The target is a transcriptional regulator from Betaproteobacteria, or possibly one domain of it: MKRPERERRTLPPDTSTPESVQLDVVEIGARIKRARAALGLTQDALAVLAGSPSKRGIQENESGNTMPGGQIIGTLVCAGVNANWLLTGEGSMLLAELQAATPTAPFETARLQLALEAVEEGLAATSRTMPPDKKAELILAVYDLLDDVDATSKGKILRLVKLAA

The starting design is a 73-residue minibinder: MSSVEDIIDLLEFLLSLAKAMGLPRAEARIRREIRRLRSRSRSRRSREERREALRALARAIFMLVWEAAERRR

The site is a largely hydrophobic, helical surface. The binder's first helix lies along target residues K154, I157 and L158, while its third runs past target L146, V119, L123 and L138. Charged target residues, including E121 and R128, border the patch. All structures and binding changes here come from a computational model, and none is measured. Each candidate edits the baseline, meaning the best design so far, and is compared with it. Edits always name binder residues.

Q: What does D6K/F13L do in the first helix?

A: It comes out behind in the prediction. Binder F13 rests against target K154 and L158, while D6 only grazes target V149. The candidate has no reliable pose, so neither the lost ring nor the reversed charge can be singled out.

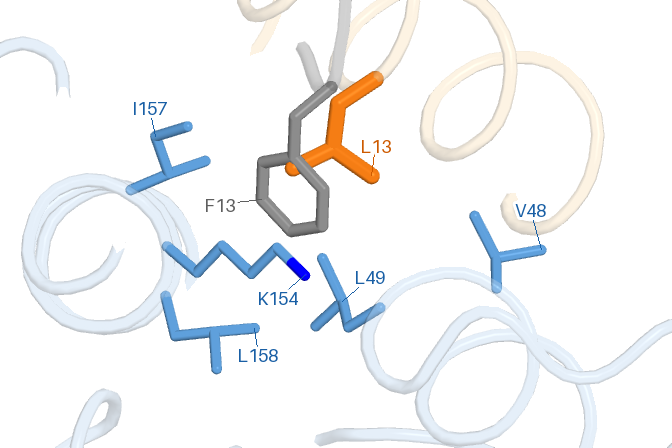
F13L beside target K154, I157 and L158, with the old side chain gray, the new one orange and the target's residues blue. Here and below, any dashes link polar atoms that lie close in one sampled model; the discussion ignores those that don't recur across predictions.

Q: How about L57M/F62Y in the third helix?

A: Predicted binding is weaker. Binder L57 leans on target L146, and F62 sits among target V119, G122, L123 and L138. A hydroxyl may suit that oily pocket poorly, but the model cannot place this candidate with confidence, and methionine could also be responsible.

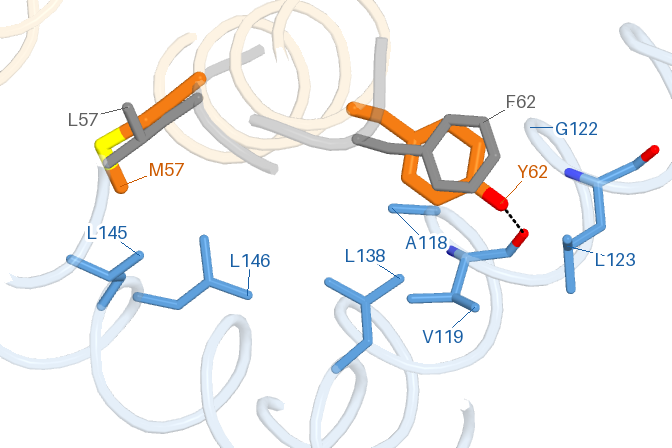
L57M/F62Y with target V119, L123, L138 and L146.

Q: What happens with S2V, in the opening loop?

A: The calculation disfavors it. Binder S2 lies against target V149, which might seem a good partner for valine, yet no dependable pose emerges. That contact alone doesn't explain the result.

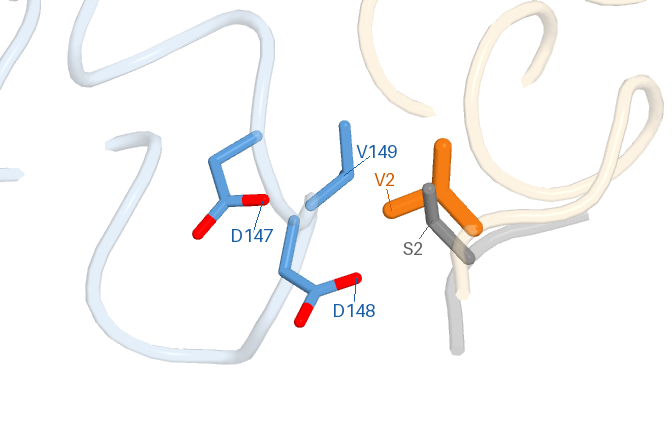
S2V laid onto the baseline's pose, near target D147, D148 and V149.

Q: And F62D?

A: This edit is expected to hurt. It puts a carboxylate where the binder's ring met target V119, L123 and L138. The new arrangement is uncertain, but burying a charge among hydrocarbon side chains is a likely cost.

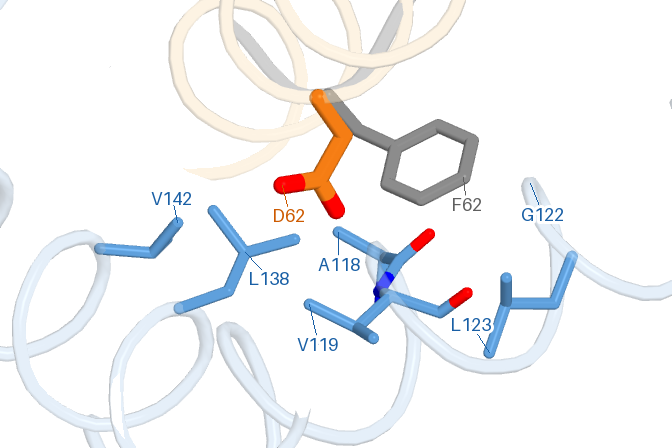
F62D laid onto the baseline's pose, among target V119, L123 and L138.

Q: What does L54R/A69E bring to the third helix?

A: It comes out far ahead in the prediction and becomes the baseline. Binder L54 simply packed against target L146. R54 hydrogen-bonds to that residue's backbone, forms a salt bridge with target E108 and lies along target R111, despite their like charges. Binder E69 gives up alanine's contact with target A164 and finds no steady partner. Elsewhere, binder V65 gains target L138, while A20 loses target A45, V48 and L49. Arginine's polar contacts look like the main gain, though neither edit is tested alone.

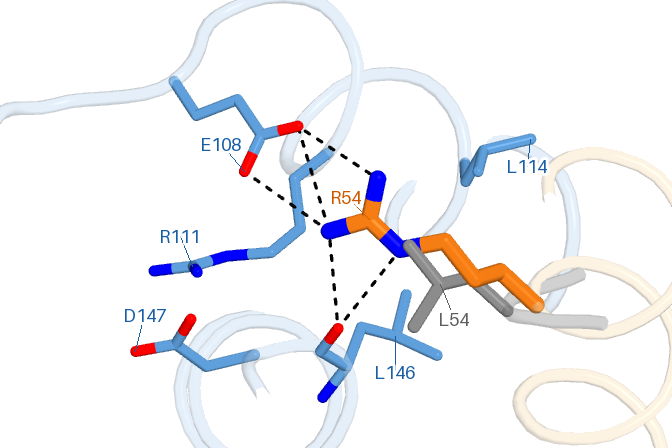
L54R with target E108, R111 and L146.

Q: How does L10A fare?

A: Predicted binding is much weaker. Binder L10 reaches target V149, S153 and I157, and with alanine the model finds no convincing pose. A methyl group is probably too short to fill that space.

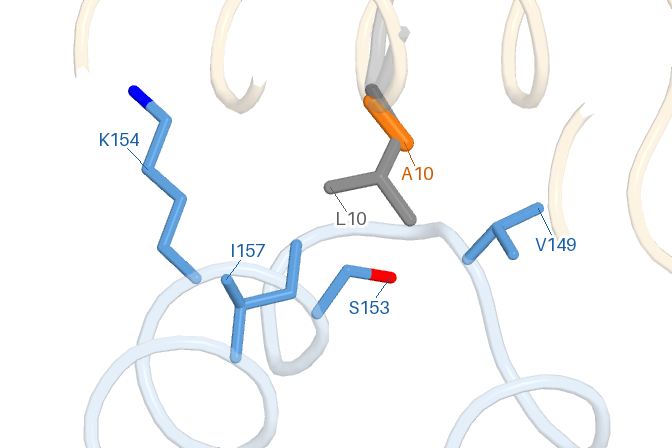
L10A with target V149, S153, K154 and I157.

Q: What about M1S, at the binder's N-terminus?

A: The prediction is essentially unchanged, and the baseline stays. Binder M1 makes a backbone hydrogen bond to target D148, which serine only brushes. Binder A20 regains target A45 and V48, and R54 picks up target L114, with no net benefit.

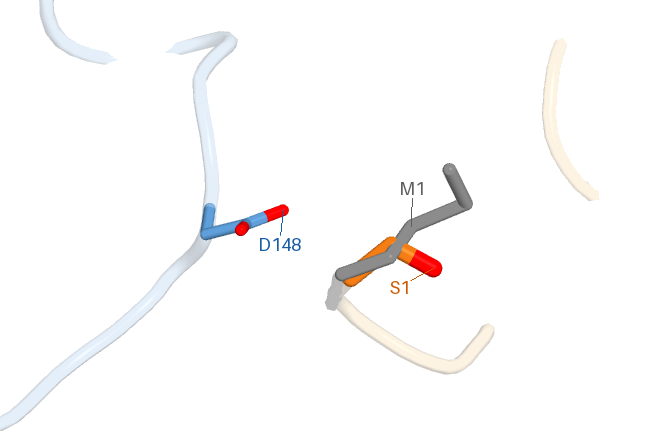
M1S next to target D148.

Q: What comes of F13Q/A58K?

A: The calculation strongly disfavors the pair, and the pose is unresolved. Glutamine replaces the ring lying on target K154 and L158, and lysine puts a long, charged chain where alanine meets target L146. Either could disrupt hydrophobic packing.

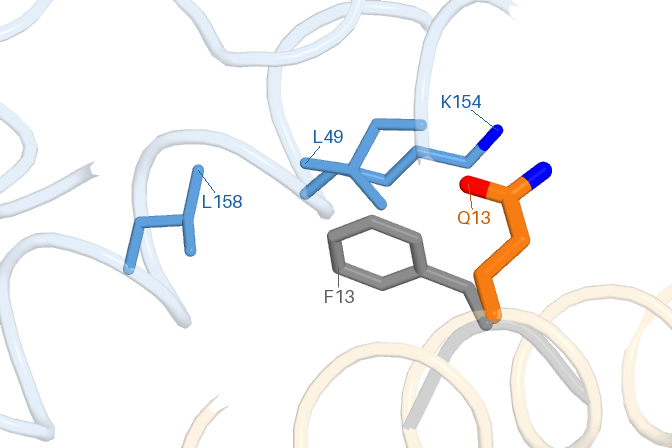
F13Q laid onto the baseline's pose, near target L49, K154 and L158.

Q: And L57S?

A: It falls far behind in the prediction, with no trustworthy pose. Serine is small and polar, so it probably cannot cover target L146 as the binder's leucine does.

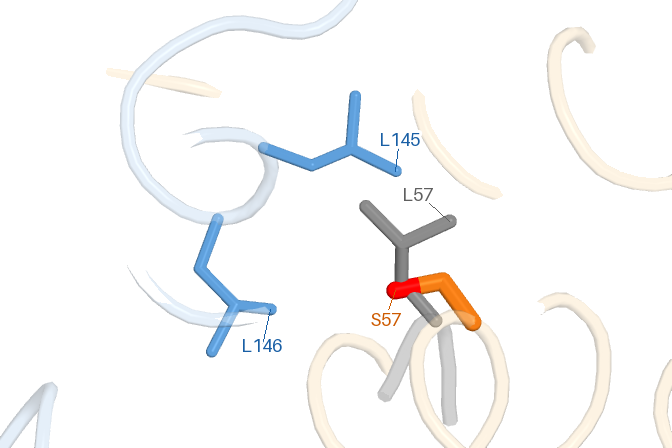
L57S beside target L145 and L146.

Q: How does F62Y/V65A turn out?

A: The modelled interaction gets much weaker, and the binder's placement is uncertain. Tyrosine again adds a hydroxyl near target V119 and L123, while alanine trims the valine that touches target L138 and L160. Both candidates containing Y62 have lost ground, but each carries a second edit.

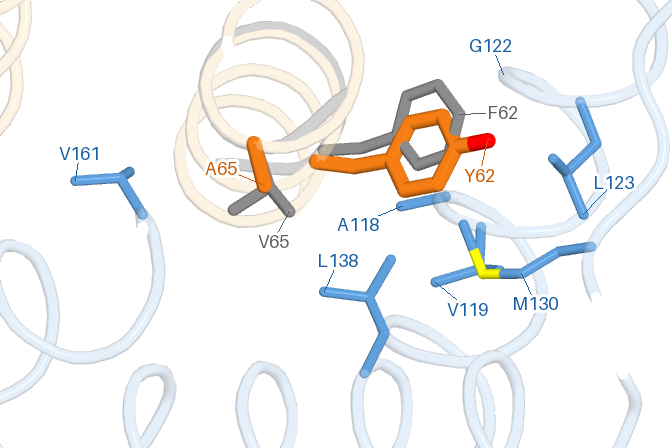
F62Y/V65A laid onto the baseline's pose, near target V119, L123, L138 and V161.

Q: What does L14Y/F62V do?

A: The calculation favors it, and both edits join the baseline. Binder Y14 keeps leucine's contact with target I157. V62 keeps target V119 and adds A118, letting go of G122, L123 and L138. Around them, binder F13 and L17 gain target I157 and A20 gains target V48, while L10 loses target I157, L64 loses target V161 and W66 loses target T126. Credit can't be divided, but position 62 evidently needs no ring. Staying nonpolar may matter more, which would fit the aspartate and tyrosine results.

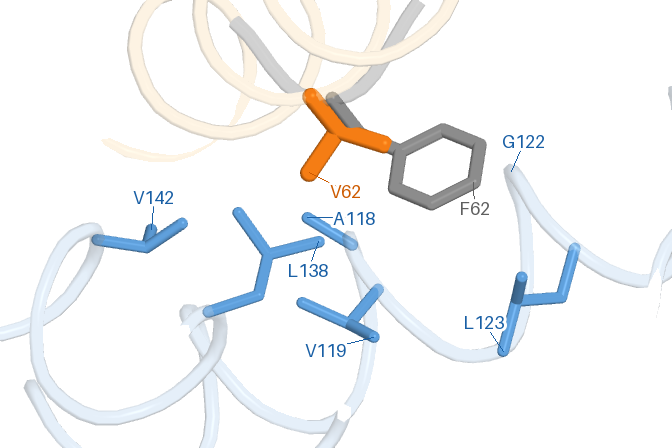
F62V among target A118, V119, L123 and L138.

Q: What happens with A20F/L64F?

A: It is expected to hurt considerably. Binder A20 nestles against target A45, V48 and L49, and L64 touches target I157. Rings may crowd either spot, though without a credible pose that remains a guess.

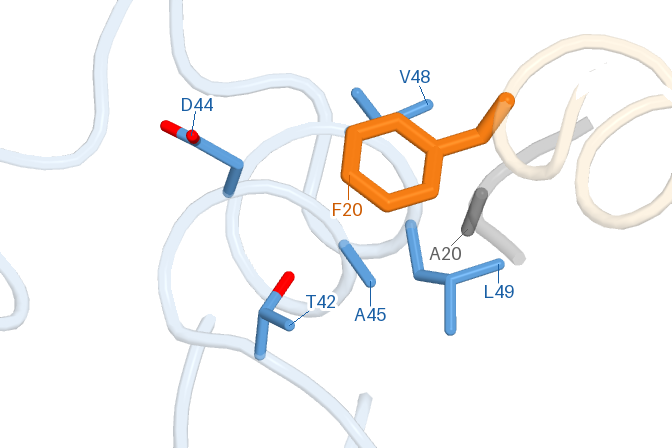
A20F facing target A45, V48 and L49.

Q: How about R51P, in the third helix?

A: Predicted binding drops sharply, and no clear pose remains. Binder R51 only skims target L114, so the lost contact explains little. Proline lacks a backbone NH and may distort the helix that carries much of the interface.

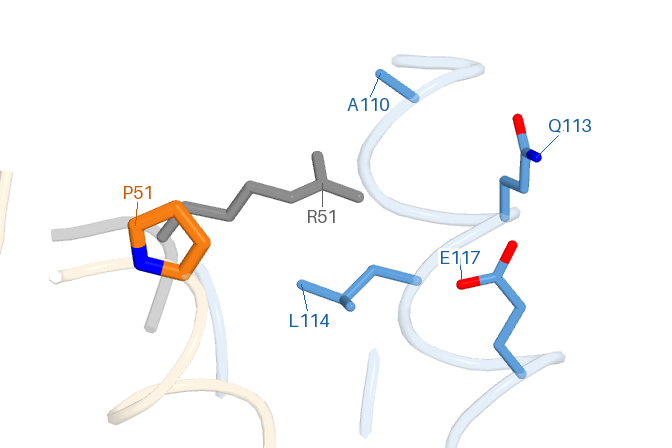
R51P near target A110, Q113, L114 and E117.

Q: What is the effect of W66L?

A: The modelled interaction gets stronger, and this becomes the baseline. Tryptophan lay against target L123, R128 and M130. Leucine keeps L123 and R128, trades M130 for G122, and makes a backbone hydrogen bond to target R128. The smaller side chain may let the binder's helix settle closer to this target loop.

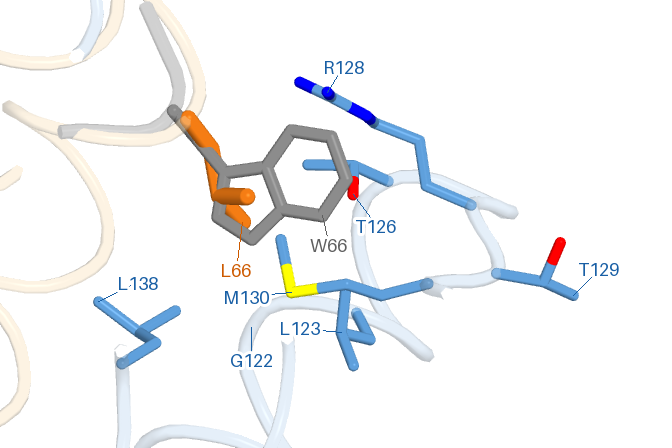
W66L with target G122, L123, R128 and M130.

Q: What does S16R/A68I do?

A: It comes out behind in the prediction. Binder S16 grazed target L49, and A68 grazed target V161, A164 and A165. Now R16 packs against target V48 and I68 against target A164, but the first helix's contacts shift. Binder F13 trades target I157 for V48 and L49, L17 trades target L158 for A45, and M21 loses target V161. The added bulk may draw that helix away from better partners.

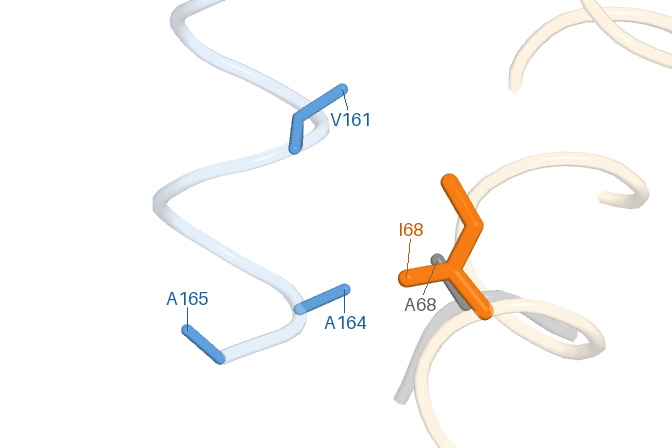
A68I beside target V161, A164 and A165.

Q: What does L10A do on the current baseline?

A: Once more, predicted binding is much weaker. Alanine touches target V149 in place of leucine's partner, S153. Binder S2 and D6 both lose target V149, and F13 loses target I157. Leucine seems to keep this whole end of the binder seated.

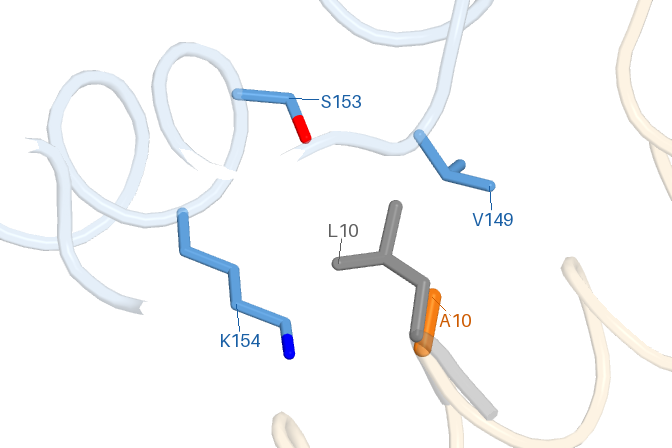
L10A with target V149, S153 and K154.

Q: And D9S/M21F?

A: It is about level in the prediction and isn't carried forward. Binder position 9 has no steady partner before or after. F21 keeps methionine's contact with target V161 and adds L41 and L158. Binder L64 also gains target V161, while R51 loses target L114. The ring appears to fit, but broader contact brings this pair no computed advantage.

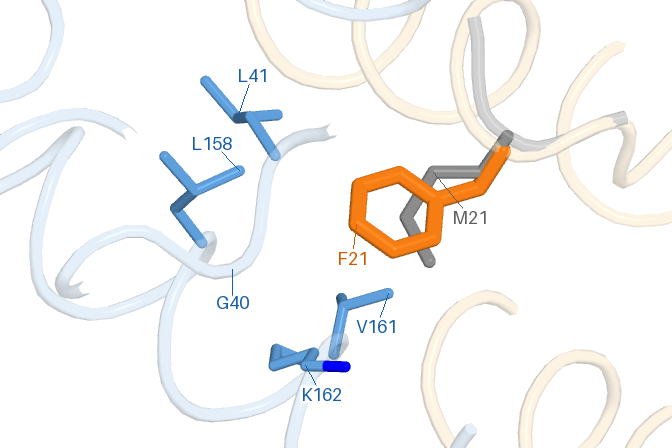
M21F with target L41, L158 and V161.

Q: How does D6K/S16E fare?

A: It is heavily disfavored by the calculation. Binder D6 packed against target V149, whereas K6 only brushes target D148, with no salt bridge. Position 16 swaps a glancing contact with target L49 for one with V48. Binder Y14 gains target L160, but S2 loses its hydrogen bonds to target D148 and V149, along with its packing on V149. Loosening the N-terminus is a plausible cause, though neither edit is isolated.

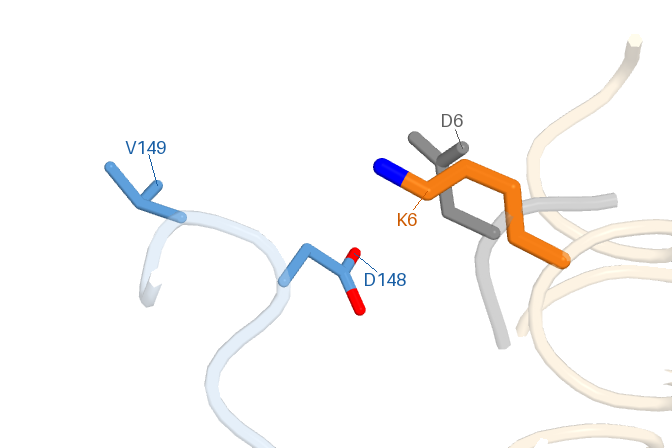
D6K near target D148 and V149.

Q: What about S16R by itself?

A: Predicted binding hardly moves, so the baseline stands. Serine's light touch on target L49 gives way to an arginine near the like-charged target K154. Since this is tolerated, the setback with S16R/A68I probably comes from A68I or from the combination.

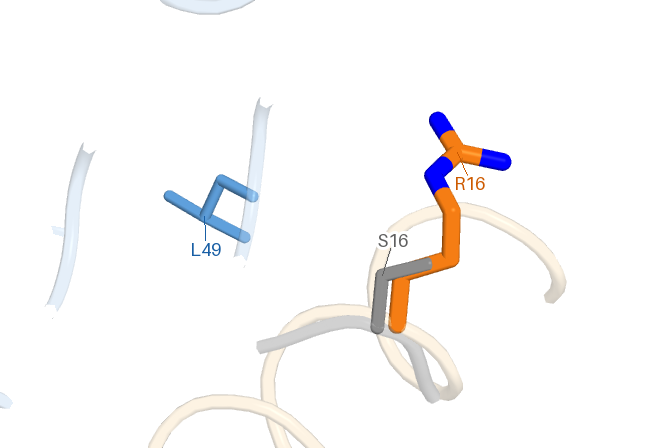
S16R beside target L49.

The best design carries L14Y/L54R/F62V/W66L/A69E and comes out far ahead of the start in the prediction, with a confidently modelled interface: MSSVEDIIDLLEFYLSLAKAMGLPRAEARIRREIRRLRSRSRSRRSREERREARRALARAIVMLVLEAEERRR

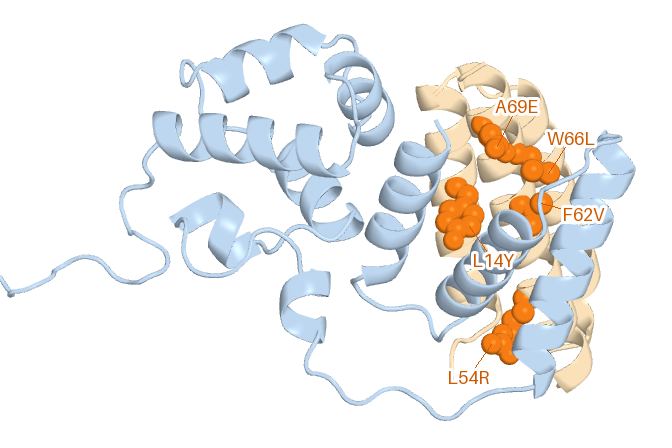
The final complex, with the target pale blue, the binder pale orange and the side chains that differ from the start as orange spheres.

The predictions favor a hydrophobic core shared between two binder helices. In the first, they want leucine's reach at position 10, by target S153, with F13, Y14 and L17 gathered around target I157. In the third, L57 and A58 cover target L146, while I61 and V65 meet target V142, L145, L138 and L160. Moderate aliphatic side chains suit positions 62 and 66, by target V119 and L123, although valine at 62 is tested only alongside Y14.

Around that core, the favored design uses polar partners. Binder R54 pairs with target E108, R50 with target D148, R55 with target E117, and R29 and R59 with target E121. Binder E69, at first unpartnered, ends up bridging to target R128, and S2 hydrogen-bonds to target D148 and V149. Positions 1, 9, 16 and 21 show some latitude.

The calculation disfavors alanine at 10, serine at 57, aspartate at 62, valine at 2 and proline at 51. On the less direct evidence of paired edits, it also argues against losing the ring at 13, against lysine at 6 or 58, tyrosine at 62 or alanine at 65, and against extra bulk at 20, 64 or 68.